Side-chain preferences of a minibinder at an acidic site on immunity protein 50

An isoleucine on a β-strand, its hydrocarbon side chain set among aspartates and glutamates, is the most distinctive residue of the site examined here. The site belongs to immunity protein 50 of a polymorphic toxin system, the target for a ranked series of variants of a 66-residue minibinder. All structures and effects on binding described here are computed predictions, not laboratory measurements.

Target sequence: MPQLPPIGAEIPCSMLAINSPLRIRTALVSVDFRGGIKHRIDVNPDDPVDSVRMRTIGFRISAELPSDDGHHGSIVIEQNDIDADPKSLLRLTQQFPPKYEHIMVLDFAMIVEQSGNGDEPLVLTTKDPAKLIGNLTQYPPRGDLYQLQNPVDLVDPDAPDTVVATLQKLPVKIGGL

Starting binder sequence: RRWRAGLSTSQRRRARAAMIRLRYFVRKKYGSADVDDPEFQREAARIYHRKGYIDDAQFEAYLAEI

Modelled complex:
């Protein structure tokens, strides 16, 4: 009974995260991220019957930053390494009816443009990969909510000892959009 | 891509950030940036080499593949 996605499948899903609190330096903002993620399904040799590993083969979400002068800035989050080992896990936790735990491990850059008219963007990377967890009743998900396990610190890769931004929550609905 | 062969995770992160900044600079100065343009790839390699992300041998190998 194939309750898991087939090995080698490439599965795109939409992402929507409303009211995501983000601290950039001293400023706390709440932004709405939109975009998508695509996974390729790999065997999980540690538990091949009840789980699969997942490689992130595309991930990009974006948000607008409002400003007082009408020149909206932007935030883009996108994947760092497309060649990274598949670290995400989808596990069948109950067979009838099926339930799943999905652990997404995301390693990304954040690109912040405060103004549309000239300043160099702030380019940051995750200090440690983000981990999101969703408890699902189906895969692919159809609007199921995932939550960050921990806040995600972001650093300038040229000066990684200083946290420049922190993504505090990312309440993301995946699929169904 | 090919320039990422043999890099540590930290070097990959710095290289990616430098590439993002280059793309923004080229778009601002010239109105568009095509990352597949060989001239863009050569300029990216020169920046990576100048910043110390790749050594002389890696730099020569990368340029030979463009």
């Amino acid at each position: 009974m194939p309750q898991l996605p087939p090995i080698g499948a490439e599965i795109p899903c939409s992402m929507l995260a409303i009211n995501s609190p983000l601290r950039i330096r001293t400023a706390l903002v709440s932004v709405d991220f939109r975009g998508g993620i695509k996974h390729r399904i790999d065997v999980n040799p540690d538990d091949p019957v009840d789980s699969v590993r997942m490689r992130t083969i595309g991930f990009r979400i974006s948000a607008e930053l409002p400003s007082d002068d009408g020149h909206h800035g932007s935030i883009v989050i996108e994947q760092n390494d497309i060649d990274a080992d598949p670290k995400s896990l989808l596990r069948l936790t109950q067979q009838f009816p099926p339930k799943y735990e999905h652990i997404m491990v995301l390693d990304f850059a954040m690109i912040v443009e405060q103004s549309g008219n000239g300043d160099e963007p702030l380019v940051l990377t995750t200090k440690d990969p983000a981990k999101l967890i969703g408890n699902l009743t189906q895969y692919p998900p159809r609007g199921d909510l995932y939550q960050l396990q921990n806040p995600v610190d972001l650093v300038d890769p040229d000066a990684p000892d200083t946290v420049v931004a922190t993504l505090q929550k990312l309440p993301v609905k995946i699929g169904g959009l | 891509r090919r320039w990422r062969a043999g890099l540590s995770t930290s070097q990959r992160r710095r290289a990616r950030a430098a590439m993002i900044r280059l793309r923004y600079f080229v778009r601002k100065k010239y109105g568009s940036a095509d990352v597949d343009d060989p001239e863009f790839q050569r300029e990216a390699a020169r920046i990576y080499h100048r910043k110390g992300y790749i050594d002389d041998a890696q730099f020569e190998a990368y340029l030979a593949e463009i």

The starting binder meets the target mainly through its first helix. Binder I20 rests on that isoleucine, target I111, and on V123, while binder R13, R16, R21 and R27 pair with surrounding carboxylates. Each candidate is made from the incumbent, the best design so far, and compared with it.

1. Scoring R13K with K28R suggests better predicted binding. Both substitutions lie in the first helix. Binder K13 keeps the salt bridge to target D107 and adds hydrogen bonds to T125 and T126. Where binder K28 only grazed target G118, the longer arginine lies against it and hydrogen-bonds to the backbone of G118 and D119. Either gain could outweigh the loss of the salt bridge from binder R4 to target D81, and both substitutions are carried forward.

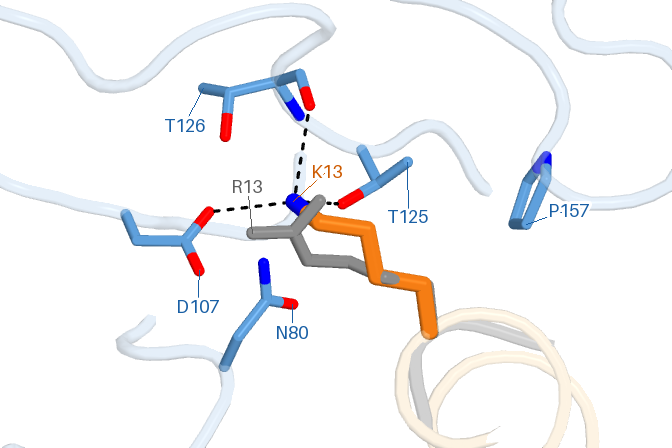
R13K beside target D107, T125 and T126, with the old side chain in gray, the new one in orange and target residues in blue. Only one of the repeated predictions is pictured each time, with dashes for its possible hydrogen bonds; the text counts only contacts that most of the models share.

2. The R14K variant looks, in the model, like neither a better nor a worse binder than the incumbent. Arginine at this helical position lies against target P157 and D158, whereas lysine reaches only P157. Binder R4 regains its salt bridge to target D81. Either long, cationic side chain seems adequate beside this acidic loop, and the incumbent stays.

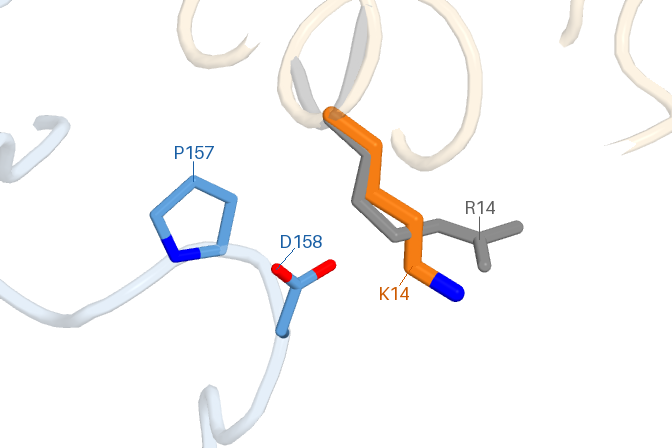
R14K with target P157 and D158.

3. When I20H with R28D is set against the incumbent, the predicted advantage lies heavily with the incumbent. The candidate cannot be placed reliably on the target, so only the former contacts can be interpreted. Histidine would bring polar atoms onto the hydrophobic target pair I111 and V123, and aspartate would put negative charge near target D119. Either could be responsible, and neither is kept.

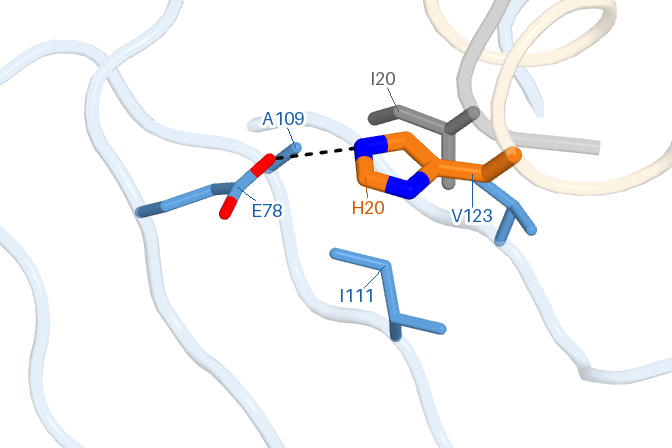
I20H with target E78, A109, I111 and V123.

4. Evaluating K13R with R16H suggests essentially unchanged predicted binding. Binder R13 holds target D107 and the T126 backbone but gives up the contacts with T125. One turn along, binder H16 still leans on target N80, without arginine's salt bridge to E78 or its backbone hydrogen bonds. Binder R28 also releases target G118, while binder R4 recovers D81. The contacts do not readily explain why these losses cost so little. The incumbent is retained.

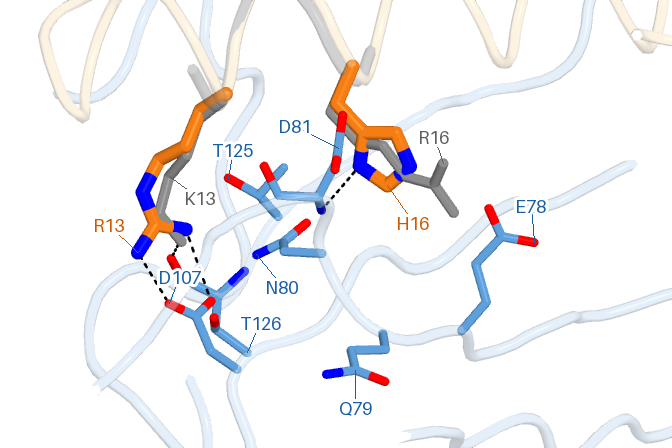
K13R and R16H with target E78, N80, D107, T125 and T126.

5. The variant carrying A17E and Y24H is modelled as a far worse binder than the incumbent, with no dependable bound arrangement. In the incumbent, binder A17 sits against target P157, and binder Y24 covers target I111, E113 and P121. Glutamate plausibly crowds the proline and is repelled by the flanking D156 and D158, while histidine offers a smaller, more polar ring. The effects cannot be separated, and both substitutions are dropped.

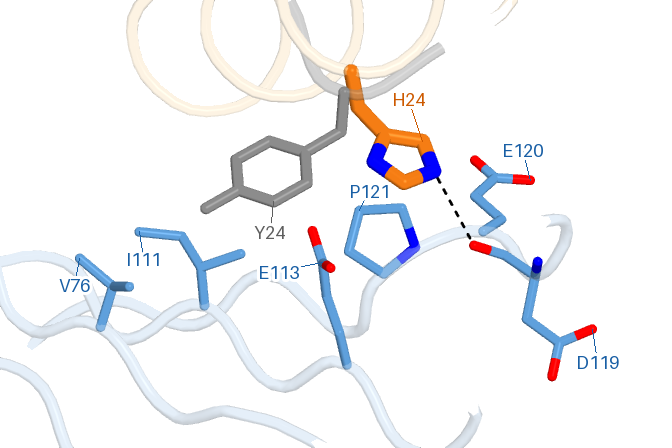
Y24H with target I111, E113, D119, E120 and P121.

6. Between I20R with Y24R and the incumbent, computed binding favors the incumbent by a wide margin. No trustworthy complex emerges. Both original side chains touch target I111, so the likely difficulty is the cost of burying charged groups on a nonpolar patch. An acidic target apparently does not welcome positive charge everywhere, and the pair is set aside.

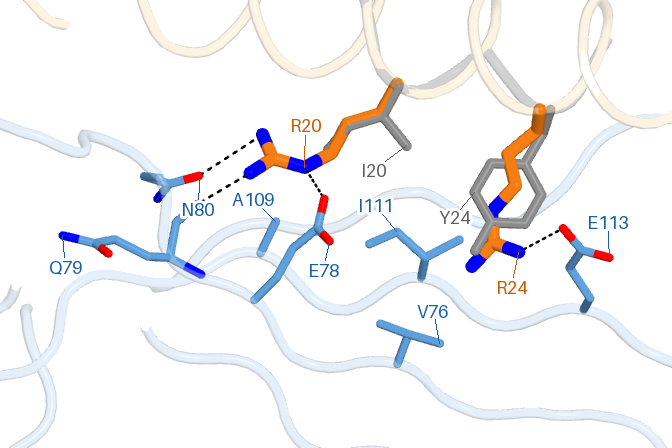
I20R and Y24R with target V76, E78, A109, I111 and E113.

7. Scoring R14D with R28A points to much poorer predicted binding, and the binder's placement becomes uncertain. Aspartate reverses the charge of a residue that lay against target P157 and D158, which probably introduces repulsion. Alanine is too short to make arginine's hydrogen bonds to the target backbone at G118 and D119. Their shares of the loss are unknown, and the incumbent stands.

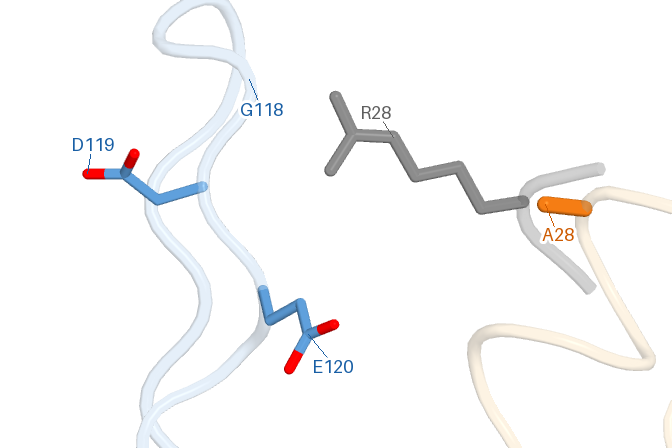
R28A, with the variant laid onto the earlier design's pose, beside target G118, D119 and E120.

8. The R14F variant is predicted to bind far less well than the incumbent and is discarded. No reliable new contacts can be assigned, but here a single substitution accounts for the result. Since lysine is tolerated at binder position 14 and phenylalanine is not, the target surface at P157 and D158 appears to prefer a flexible, positive neighbor to a rigid, neutral ring.

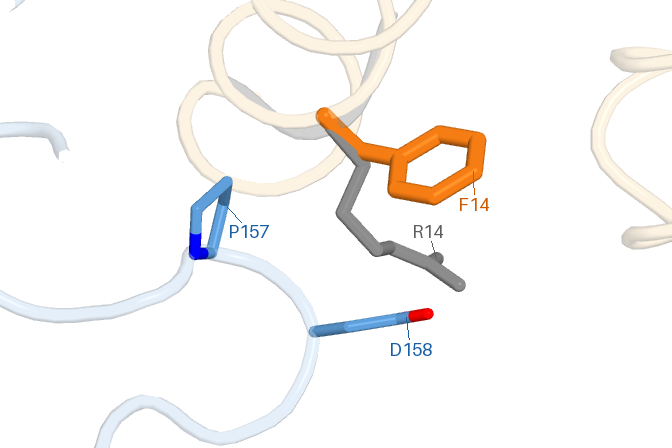
R14F with target P157 and D158.

9. Y24I with R28M against the incumbent gives a tie in predicted binding. Binder I24 keeps contact with target P121 but loses I111 and E113, and binder M28 finds no lasting partner. Nonpolar contact with the proline may be enough at position 24, and the hydrogen bonds from position 28 seem dispensable in this combination. Neither substitution is adopted.

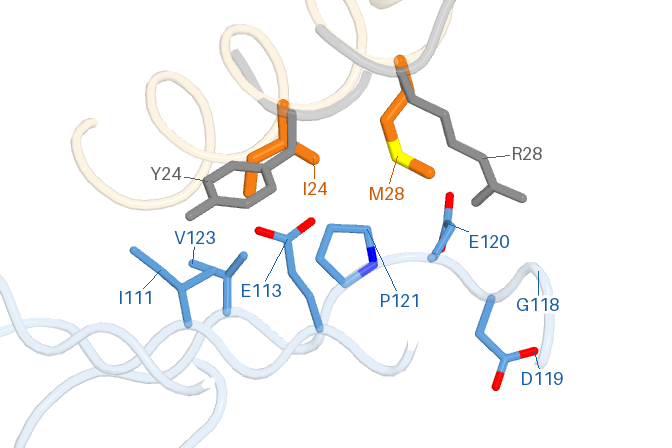
Y24I and R28M with target I111, E113, G118, D119 and P121.

10. Assessing R28K with S32R suggests about the same computed binding. Binder K28 still touches target G118 but lacks arginine's backbone hydrogen bonds. Binder position 32, in a loop, makes no persistent target contact as either serine or arginine, so the added charge is probably too remote to help. The incumbent remains.

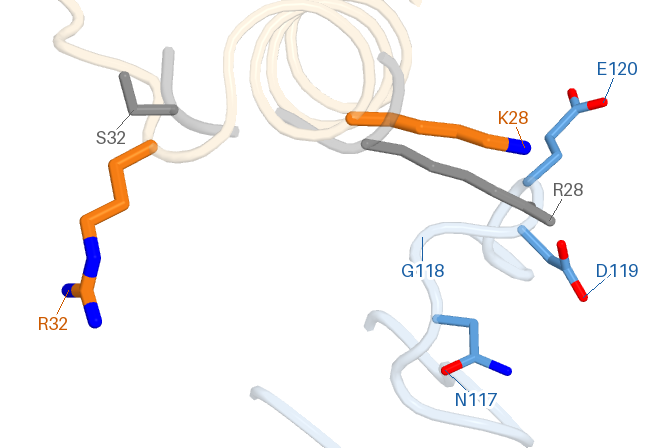
R28K and S32R with target N117, G118, D119 and E120.

11. The F25A variant looks like a far better binder than the incumbent in the prediction. Neither phenylalanine nor alanine at this helical position engages the target steadily. The salt bridge from binder R4 to target D81 returns, but it also does so in candidates 2 and 4 without a net benefit, so the contacts leave the gain unexplained. Alanine may stabilize the helix, or removing the ring may let the binder settle differently. F25A is carried forward.

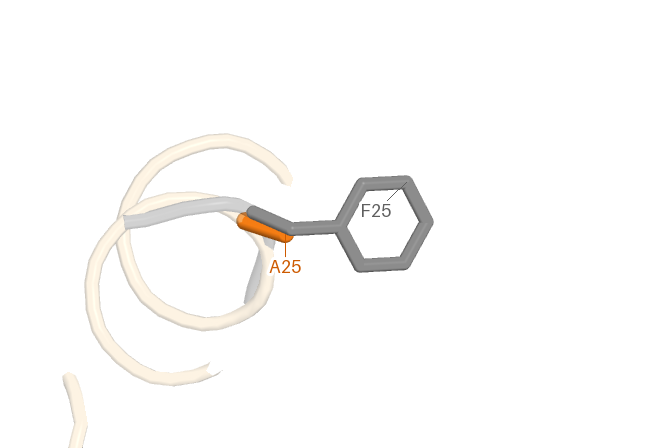
F25A, with no target residue near enough to be drawn.

12. Comparing R21W and R28Q with the incumbent leaves a large predicted advantage to the incumbent, which is kept. Binder R21 lies on target V123 and forms a salt bridge with D156, while binder R28 hydrogen-bonds to the target backbone at G118. The candidate has no well-defined position on the target. Because position 28 can lose its charge in candidate 9, suspicion falls on the bulky, neutral tryptophan, although it is not tested alone.

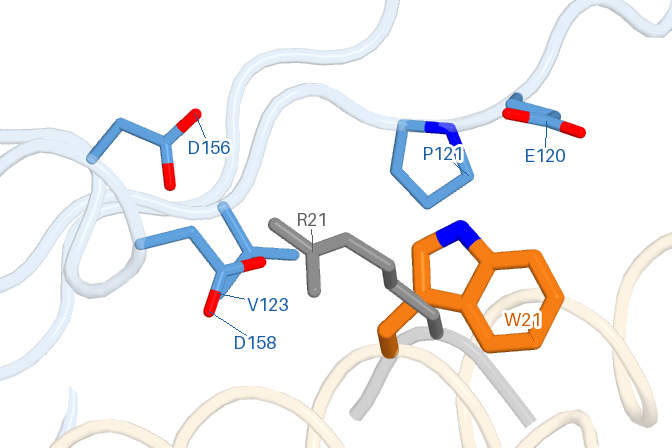
R21W with target E120, P121, V123, D156 and D158.

13. Scoring K13Y with R28Y indicates a steep fall in predicted binding, without a credible docked structure. Tyrosine cannot replace the salt bridge from binder K13 to target D107, and its ring may fit poorly where the amine hydrogen-bonds to T125 and T126. The second ring, near target G118, may add to the difficulty. Neither is retained.

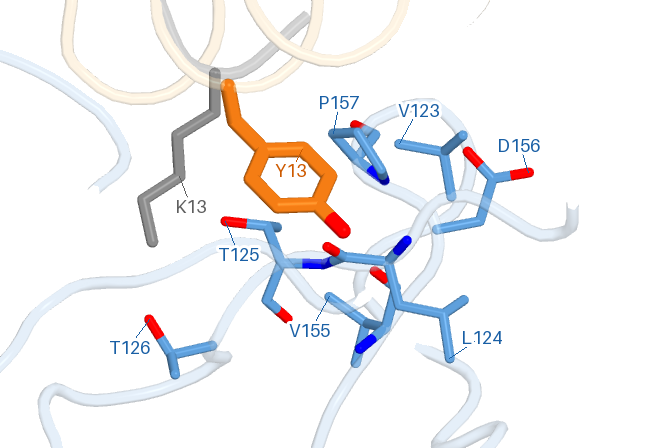
K13Y, with the variant superimposed on the earlier design's pose, beside target T125, T126 and P157.

14. The variant with R12Y and R16T is expected to be a worse binder than the incumbent. Binder Y12 settles against target D81 and I82, where arginine only brushed D81. Binder T16, however, loses the links to target E78 and the Q79 and N80 backbone, and scarcely reaches N80. Hydrogen bonds from binder K13 to target T125 and from binder Y53 to target D158 also vanish. The tie in candidate 4 argues against blaming the lost salt bridge alone, and threonine's short reach or low helix propensity may contribute. The incumbent is unchanged.

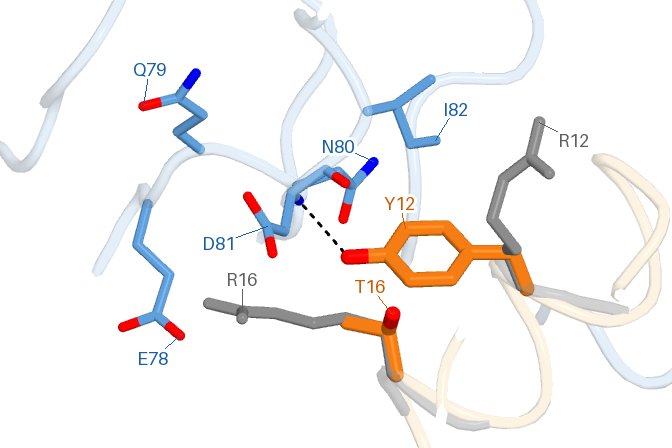
R12Y and R16T with target E78, Q79, N80, D81 and I82.

15. For R14K with A15V against the incumbent, the predicted advantage goes to the candidate. Binder K14 again touches target P157 but not D158, and binder position 15 has no stable target contact before or after. Elsewhere, binder R12 gains a salt bridge to target D81, and binder R28 moves its backbone hydrogen bond from target G118 to D119. The earlier tie for R14K hints at an indirect role for valine, but that comparison was made before F25A. Both substitutions are carried forward.

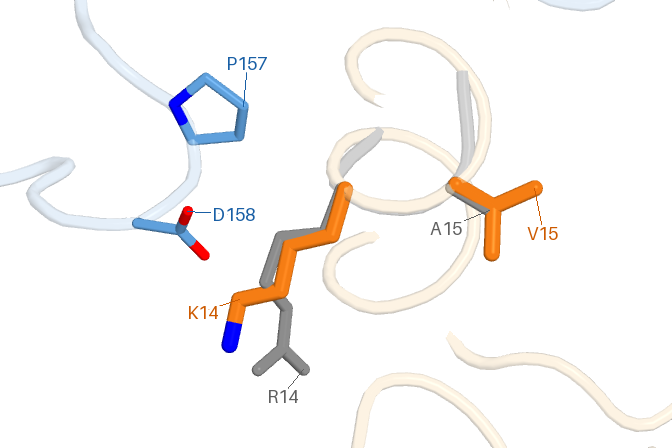
R14K and A15V with target P157 and D158.

16. Evaluating R12P suggests much poorer predicted binding. Proline forfeits the salt bridge to target D81 and makes no consistent contact of its own. Binder Y53 also stops resting on target D158, although binder R21 gains a salt bridge there. Lacking a backbone amide hydrogen, proline probably disturbs the helix that presents most of the interface. The substitution is not kept.

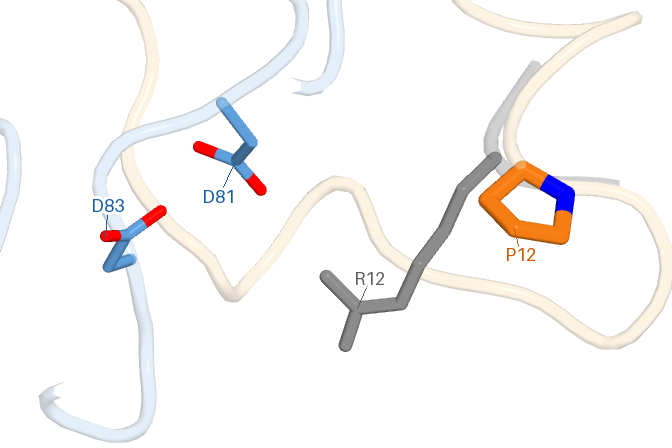
R12P with target D81 and D83.

The best design overall is candidate 15, which carries R13K, R14K, A15V, F25A and K28R. It is predicted to bind far better than the starting design, and its interface is modelled with confidence.

Final binder sequence: RRWRAGLSTSQRKKVRAAMIRLRYAVRRKYGSADVDDPEFQREAARIYHRKGYIDDAQFEAYLAEI

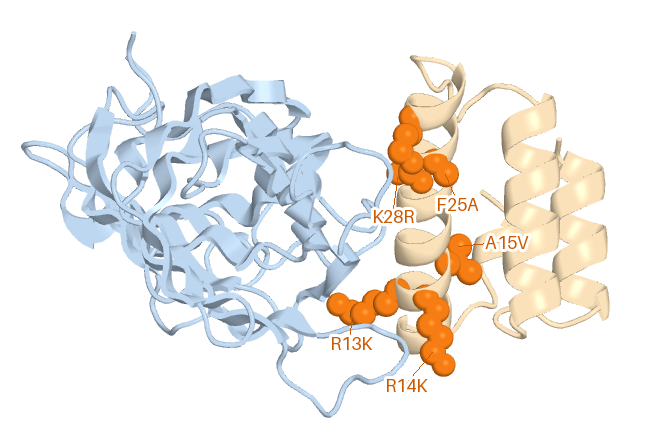
The whole final complex, with the target in pale blue, the binder in pale orange and side chains that differ from the start as orange spheres.

For this target, the predictions favor a helix with a nonpolar center and a cationic rim. At the center, binder I20 covers target I111 and V123, the small A17 fits against target P157, and Y24 reaches target P121, a role isoleucine may also fill. On the rim, the favored arrangement has binder K13 at target D107, T125 and T126, lysine or arginine at binder position 14, and binder R21 at target D156. Binder R4 and R12 pair with target D81, R16 and R23 with target E78, and R27 with target E113, while binder Y53 hydrogen-bonds to target D158.

Binder position 28 is more permissive, accepting lysine or methionine in the combinations tried, and away from the contacts, alanine is strongly preferred to phenylalanine at position 25. The predictions most directly disfavor proline at binder position 12 and phenylalanine at 14. On the weaker evidence of paired substitutions, they also argue against acidic residues facing the target's acidic loops, polar or charged replacements at 20 and 24, threonine at 16, and aromatic rings in place of the charges at 13 and 21.